A protein surface that mixes hydrocarbon side chains with exposed backbone asks two things of a partner: the nonpolar parts need to be covered, and the polar groups among them need hydrogen bonds to replace those they made with water. The site considered here, on the small subunit of acetolactate synthase from Bacteroidota, was such a surface, formed by a strand, nearby helices and their loops. Every structure and binding effect described here was computed, and none was measured.

The target sequence was: MEQKTYTITIYSENQLGLLNRVTGIFLRRHIDMESINVSASEIDNVFRMIIVTHTTQKWVEHLVQQIEKQIEIIKVFYHTDEEIISLENSLFKMPTASLFDEETPIQAIIQRYNANIVAVYKHFYVISKTGSRESIAALYQKLKPYGIMQFSGSARIAISKSEMKVSPLLNKYEVDNQK

The starting design, a 77-residue helical minibinder, was: NREVDDTREVLRYALRPIRRLVEEYGITEARPELARLERLVEEERTAEALVQALQSALNLLLEVWEEVKRQRRRRGQ

The predicted pose of the binder on its target:
């Protein structure tokens, strides 16, 4: 009944075709994905997909059941925001002249928001910020008056707060299926 | 390498106001770090190390500016 934000974490053997089928499950049920992150995991031949969606507990359970039916699936987890620790990354392209504004020193903003300069060129530099979406949005607003040339943000990464040993589980799967 | 050259040029530019303020306001506590950064700007060979030196220079400039503001308040009233 009540809608919440859910983070669905999917471990699989193969990405080819799986992404299309997983997104098809969401599409057929008319459930939007806020974001999706697909990458190789730390385990050879194991891939990780992280999907953020807004739905009811009933519907997330149905989504997970449908995803688990796919032959490539090793494990599927789902969590509310309260059950995870999550981060997003961001990059801000800024005009190099902004480094030298004496009246409003941008370095004080960078320090306050725990951001870093990660690249410098003659006409622009790049600030990196990792944190909550809220903290990244706050930094965006603080940097906006200096003329943000480009912004790029990532999808969510997340780890559950549970004591479950996920990495050993995935390593066991790799050993058991190497042949 | 253009990235290294650009980063070095920006760092040199950042050090100029620090040097001027330290000298003008007699900020002796900043001299050791300024000297270190002035050596690094010429000696570092990677963009990564030069970017780190630039962040150190910008942090030093913040500290120097706070001292300048404090001295100006004493002079002004």
């Amino acid at each position: 009944m009540e809608q919440k934000t859910y983070t669905i974490t999917i471990y699989s053997e193969n990405q080819l075709g799986l992404l299309n089928r997983v997104t098809g499950i969401f599409l057929r049920r008319h459930i939007d994905m806020e974001s999706i992150n697909v990458s190789a995991s730390e385990i050879d031949n194991v891939f990780r997909m992280i999907i953020v969606t807004h739905t009811t507990q009933k519907w997330v359970e149905h989504l997970v059941q449908q995803i688990e039916k796919q032959i490539e699936i090793i494990k599927v987890f789902y969590h509310t925001d309260e059950e995870i620790i999550s981060l997003e990354n961001s990059l801000f392209k800024m005009p190099t002249a902004s480094l030298f504004d004496e009246e409003t020193p941008i370095q004080a903003i960078i320090q306050r928001y725990n951001a870093n300069i990660v690249a410098v060129y003659k006409h622009f530099y790049v600030i990196s910020k990792t944190g909550s979406r809220e903290s990244i949005a706050a930094l965006y607003q603080k940097l906006k008056p200096y003329g943000i040339m480009q912004f790029s943000g990532s999808a969510r990464i997340a780890i559950s707060k549970s004591e479950m040993k996920v990495s050993p589980l995935l390593n066991k799967y790799e050993v058991d299926n190497q042949k | 390498n253009r990235e290294v050259d650009d980063t070095r040029e920006v760092l040199r530019y950042a050090l100029r106001p620090i040097r001027r303020l330290v000298e003008e306001y007699g900020i002796t506590e900043a001299r050791p770090e300024l000297a270190r950064l002035e050596r690094l700007v010429e000696e570092e060979r990677t963009a990564e190390a030069l970017v780190q030196a630039l962040q150190s220079a910008l942090n030093l400039l913040l500290e120097v500016w706070e001292e300048v503001k404090r001295q100006r308040r004493r002079r002004g009233q």

The binder presented its first and third helices to the site. The first lay against target T96 and F100, the strand residue V120, and the loop residues Y121 and K122. The third ran from the target strand at I117–V120 across to P105, Q107, A108 and Q111. Each candidate carried one or two swaps in the binder and was compared with the baseline, the best design up to that point.

The first candidate, A14L, enlarged an alanine on the first helix that rested against target F100. The swap was predicted to be neutral, and the baseline stood. Leucine met the same ring and found no other partner, which suggested that there was room here but little to gain from filling it.

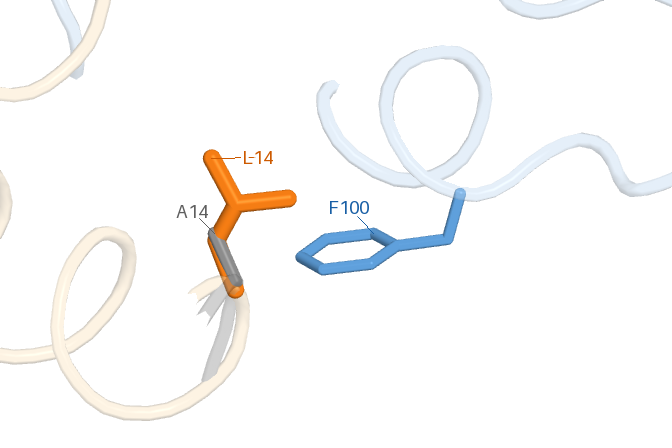
The A14L swap beside target F100, with the old side chain in gray, the new one in orange and target residues in blue. In every panel, a dashed line is a polar contact in that particular model; some don't hold up in repeat predictions, and the text doesn't count them.

V51Y replaced a valine on the third helix that lay across target I117, V118, A119 and V120. Predicted affinity fell sharply, and the swap was dropped. The complex could no longer be modelled with confidence. A large, rigid ring probably could not be accommodated where the helix approached the strand so closely.

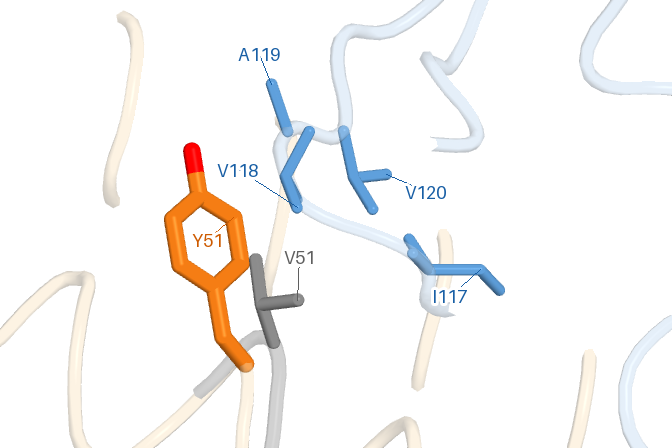
The V51Y swap and target I117, V118, A119 and V120.

V51I added a single carbon to the same valine, over the same four strand residues. The modelled interaction got stronger, and this candidate became the baseline. Isoleucine touched target I117, A119 and V120, though no longer V118. Since it gained no new partner, the benefit probably came from a better fit to the nonpolar side chains, with the branched shape of valine preserved.

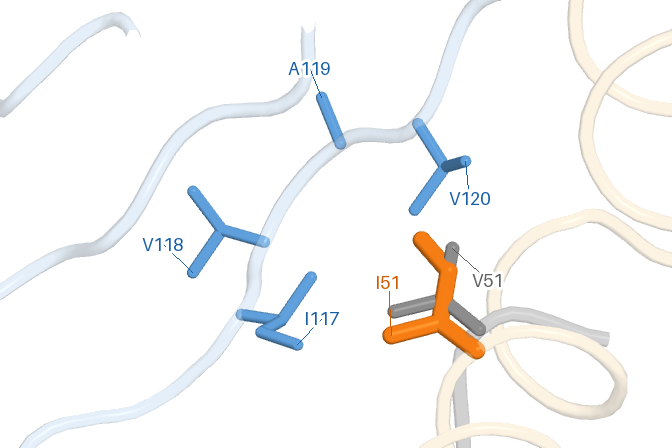
The V51I swap at the target strand, I117 to V120.

T7M and V10M were made together on the first helix. Binder T7 had touched target V120 and hydrogen-bonded to its backbone, while V10 sat among target T96, F100 and V120. The pair was predicted to be strongly deleterious and was set aside. No reliable binding arrangement emerged. Methionine lacks threonine's hydroxyl and is longer than either original residue, so a lost hydrogen bond and crowding were both plausible, but the two swaps could not be judged separately.

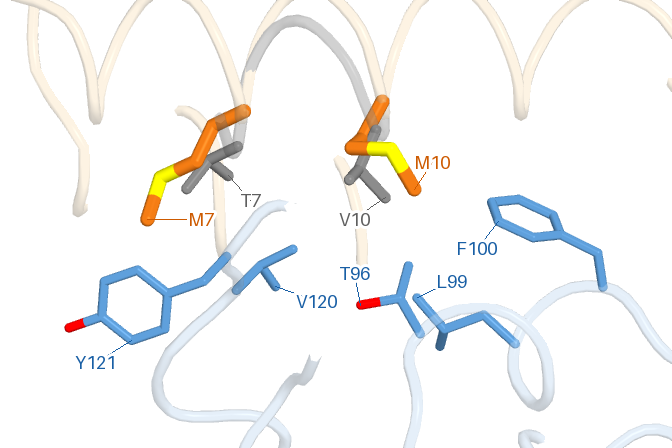
The V10M and T7M swaps with target T96, L99, F100, V120 and Y121.

The next candidate combined V10I, at the valine contacting target T96, F100 and V120, with L54A, at a third-helix leucine that grazed target L99 and V120. A large decrease in predicted affinity followed, leaving the baseline unchanged. The binder's placement again became uncertain. Isoleucine may have been too large, or shortening the leucine may have removed support between the binder's helices.

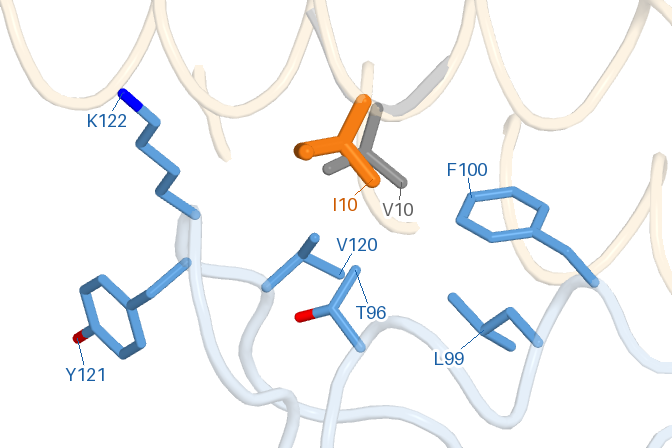
The V10I swap among target T96, L99, F100, V120, Y121 and K122.

L58I exchanged a third-helix leucine, which leaned on target Q107, for its isomer. The modelled interaction became much weaker, so leucine stayed. Yet isoleucine kept Q107 and reached target L99, and binder E9 gained a salt bridge to target K122. These contacts did not explain the loss. Branching next to the backbone suits a helix less well than leucine's shape does, which may have contributed.

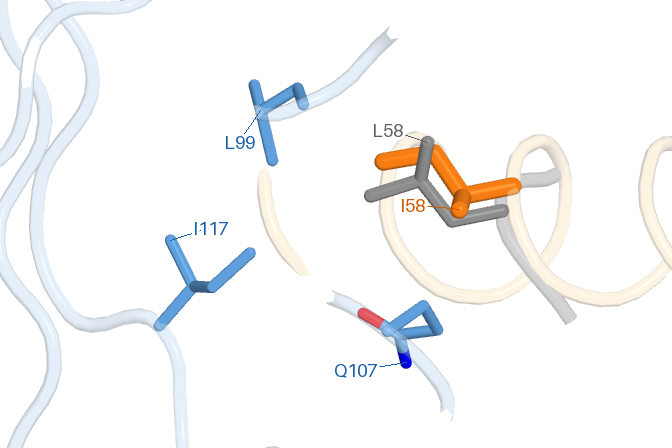
The L58I swap near target L99, Q107 and I117.

D6Y put an aromatic residue in place of a first-helix aspartate that touched target Y121 and K122 and hydrogen-bonded to the K122 backbone. Predicted affinity decreased, and the candidate was not kept. Tyrosine touched both residues but did not make the hydrogen bond. Farther along the helix, binder T7 lost its bond to the target V120 backbone, V10 lost target T96, and A14 lost target F100. Replacing the carboxylate with a bulky ring seemed to have unseated this stretch of helix.

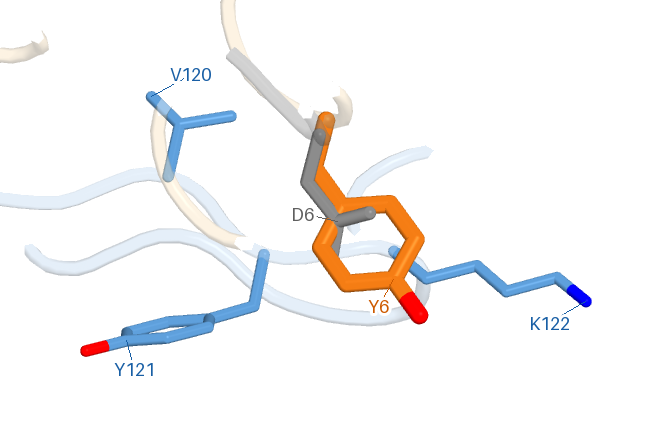
The D6Y swap beside target V120, Y121 and K122.

V10L and L58F enlarged one residue on each binding helix: the valine among target T96, F100 and V120, and the leucine against target Q107. Together they were predicted to be highly deleterious, and neither was retained. The model gave no dependable arrangement of the two proteins. All three candidates that enlarged position 10 had now fared badly, consistent with a tight space there, although each had carried a second swap that could have been responsible.

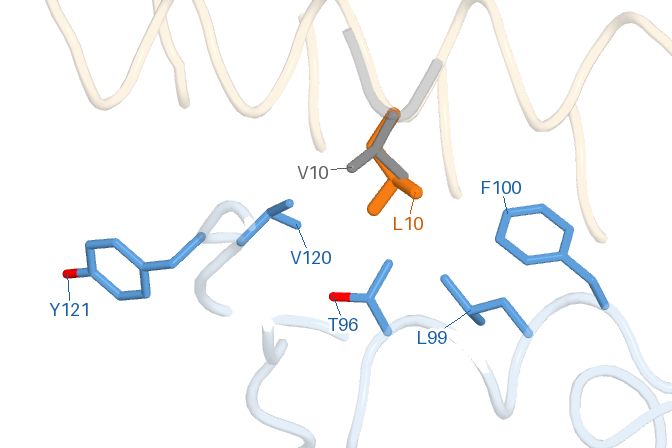
The V10L swap with target T96, L99, F100, V120 and Y121.

I51T introduced a hydroxyl where the baseline's isoleucine covered target I117, A119 and V120. This greatly weakened the modelled interaction, and isoleucine remained. Threonine touched only target I117 and V118, while binder D6 lost its bond to the K122 backbone and T7 lost its packing against V120. Because threonine is about the size of the original valine, the likely fault was a polar group held close to a nonpolar patch.

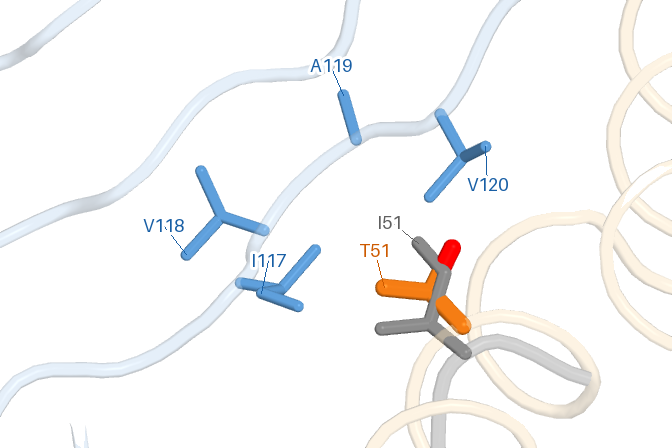
The I51T swap over target I117, V118, A119 and V120.

I51R and Q55E placed opposite charges a turn apart on the third helix. The isoleucine had contacted target I117, A119 and V120, and the glutamine had touched I117 and hydrogen-bonded to its backbone. Predicted affinity was essentially unchanged, and the baseline was kept. Arginine spanned all four residues from I117 to V120 and bonded to the V118 backbone, while glutamate preserved both of glutamine's interactions. Arginine's flexible hydrocarbon stem could plausibly cover the patch while its polar tip found a partner, something neither threonine nor rigid tyrosine had managed. Its tolerance was seen only alongside Q55E.

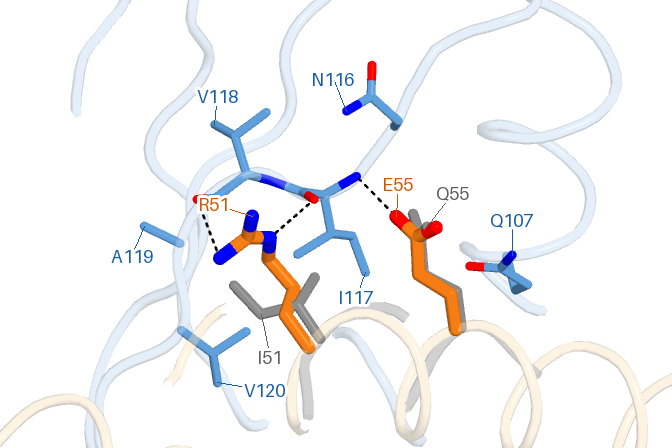
The I51R and Q55E swaps with target Q107 and N116 to V120.

S56A removed the hydroxyl from a third-helix serine that had no lasting contact with the target. The predicted effect was neutral, and the swap was not adopted. Alanine also stayed clear of the target, so any gain in helix stability apparently mattered little to the interface.

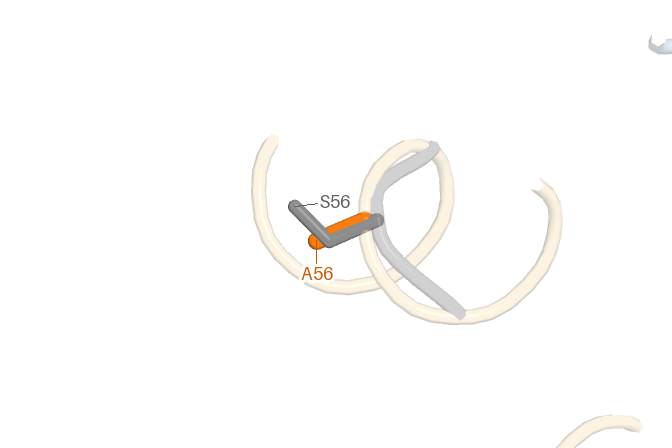
The S56A swap, with no target residue near enough to be drawn.

E44R reversed the charge of a binder loop residue that likewise had no steady partner on the target. The modelled interaction was about as strong as before, and the baseline held. Arginine found no partner either, probably being too distant for its charge to matter.

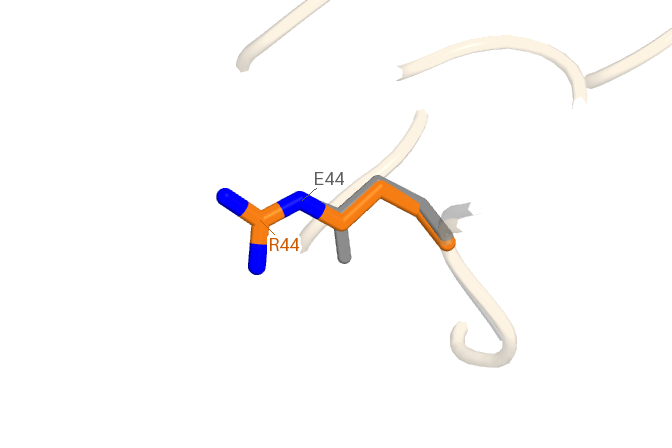
The E44R swap, too far from the target for any of its residues to be drawn.

D6E and P17I changed two separate parts of the first helix. The aspartate had touched target Y121 and K122 and bonded to the K122 backbone, whereas the proline had made no consistent target contact. Predicted affinity increased greatly, and both swaps entered the baseline. Glutamate retained the aspartate's interactions, and isoleucine reached target F100. On the third helix, binder L58 gained target L99, and W65 settled against target F100 and D101. Removing proline restores a backbone NH and may have relaxed the helix, letting the binder close around F100. The longer acid may also have helped, since neither swap was tried alone.

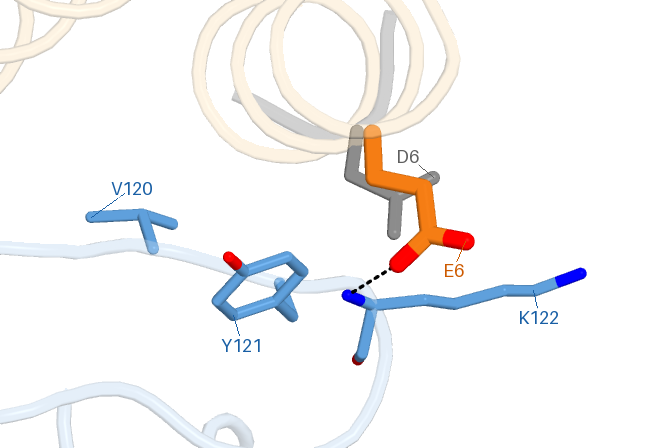
The D6E swap beside target V120, Y121 and K122.

E9R and A14S altered a first-helix glutamate that brushed target K122 and the alanine against target F100. The combination was predicted to be strongly deleterious and was discarded. Arginine made no steady contact, though serine still touched F100. Binder E6 and T7 both lost their bonds to the target backbone, and V10 lost target T96. Repulsion from the lysine, or a hydroxyl where alanine and leucine had both been acceptable, could have displaced the helix.

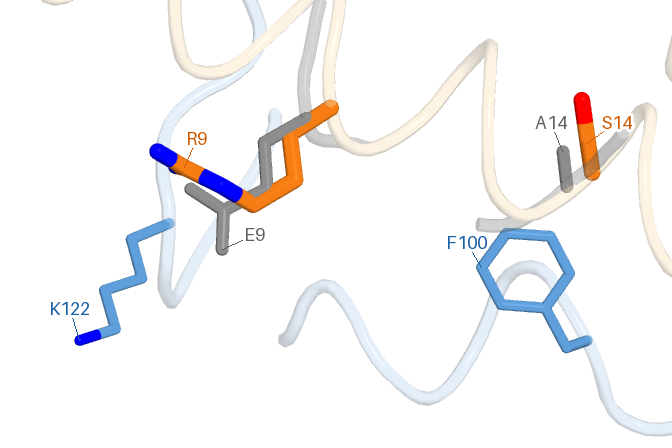
The A14S and E9R swaps with target F100 and K122.

L61F and V68A changed two third-helix residues that lightly touched target F100 and E102, respectively. The modelled interaction was far weaker, and the baseline was retained. Phenylalanine contacted target P105, and alanine had no steady partner. Binder W65 gained a hydrogen bond to the target E102 backbone but left F100 and D101, and binder L62 lost target Q107. The new ring may have pushed these neighbours aside, although the smaller residue at 68 could have contributed.

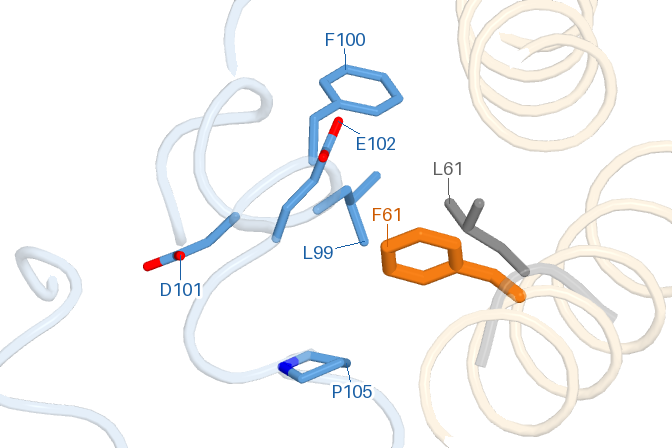
The L61F swap near target L99, F100, D101, E102 and P105.

The best design overall carried D6E, P17I and V51I. It had a confidently modelled interface and a predicted affinity far above that of the start. Its sequence was: NREVDETREVLRYALRIIRRLVEEYGITEARPELARLERLVEEERTAEALIQALQSALNLLLEVWEEVKRQRRRRGQ

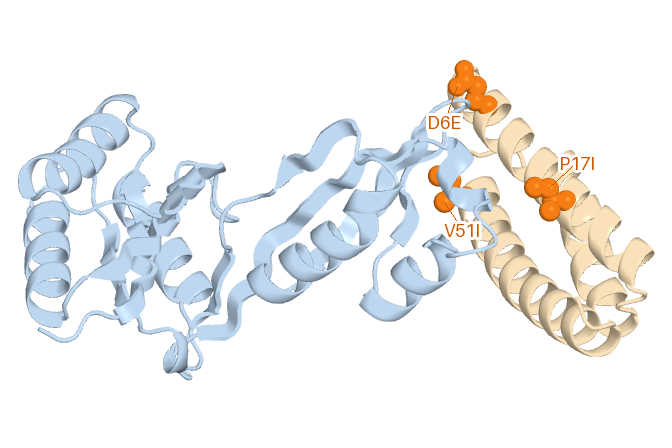
The final complex, with the target in pale blue, the binder in pale orange and the side chains that differ from the start as orange spheres.

The predictions favored nonpolar cover for two patches on this target. Over target I117, A119 and V120, isoleucine at binder position 51 improved on valine, and arginine was tolerated together with E55. Around target F100, the favored design gathered Y13, A14, I17 and W65, with V10 against target T96 and V120, L58 against L99 and Q107, and L62 against P105, Q107 and A108. Polar anchors bordered these patches: an acid at binder position 6 bonded to the target K122 backbone, T7 to the V120 backbone, and N59 to Q107 and Q111, while R72 formed a salt bridge with target E102. Positions 59 and 72 were never varied.

The predictions argued against tyrosine at binder positions 6 and 51, threonine at 51 and isoleucine at 58. Less certainly, because the swaps came in pairs, they disfavored methionine at 7, larger residues at 10, 58 and 61, smaller ones at 54 and 68, a positive charge at 9 and a hydroxyl at 14. Swaps away from the interface, at 44 and 56, made little difference. Overall, they favored well-fitted nonpolar side chains that left the hydrogen bonds to the V120 and K122 backbone intact.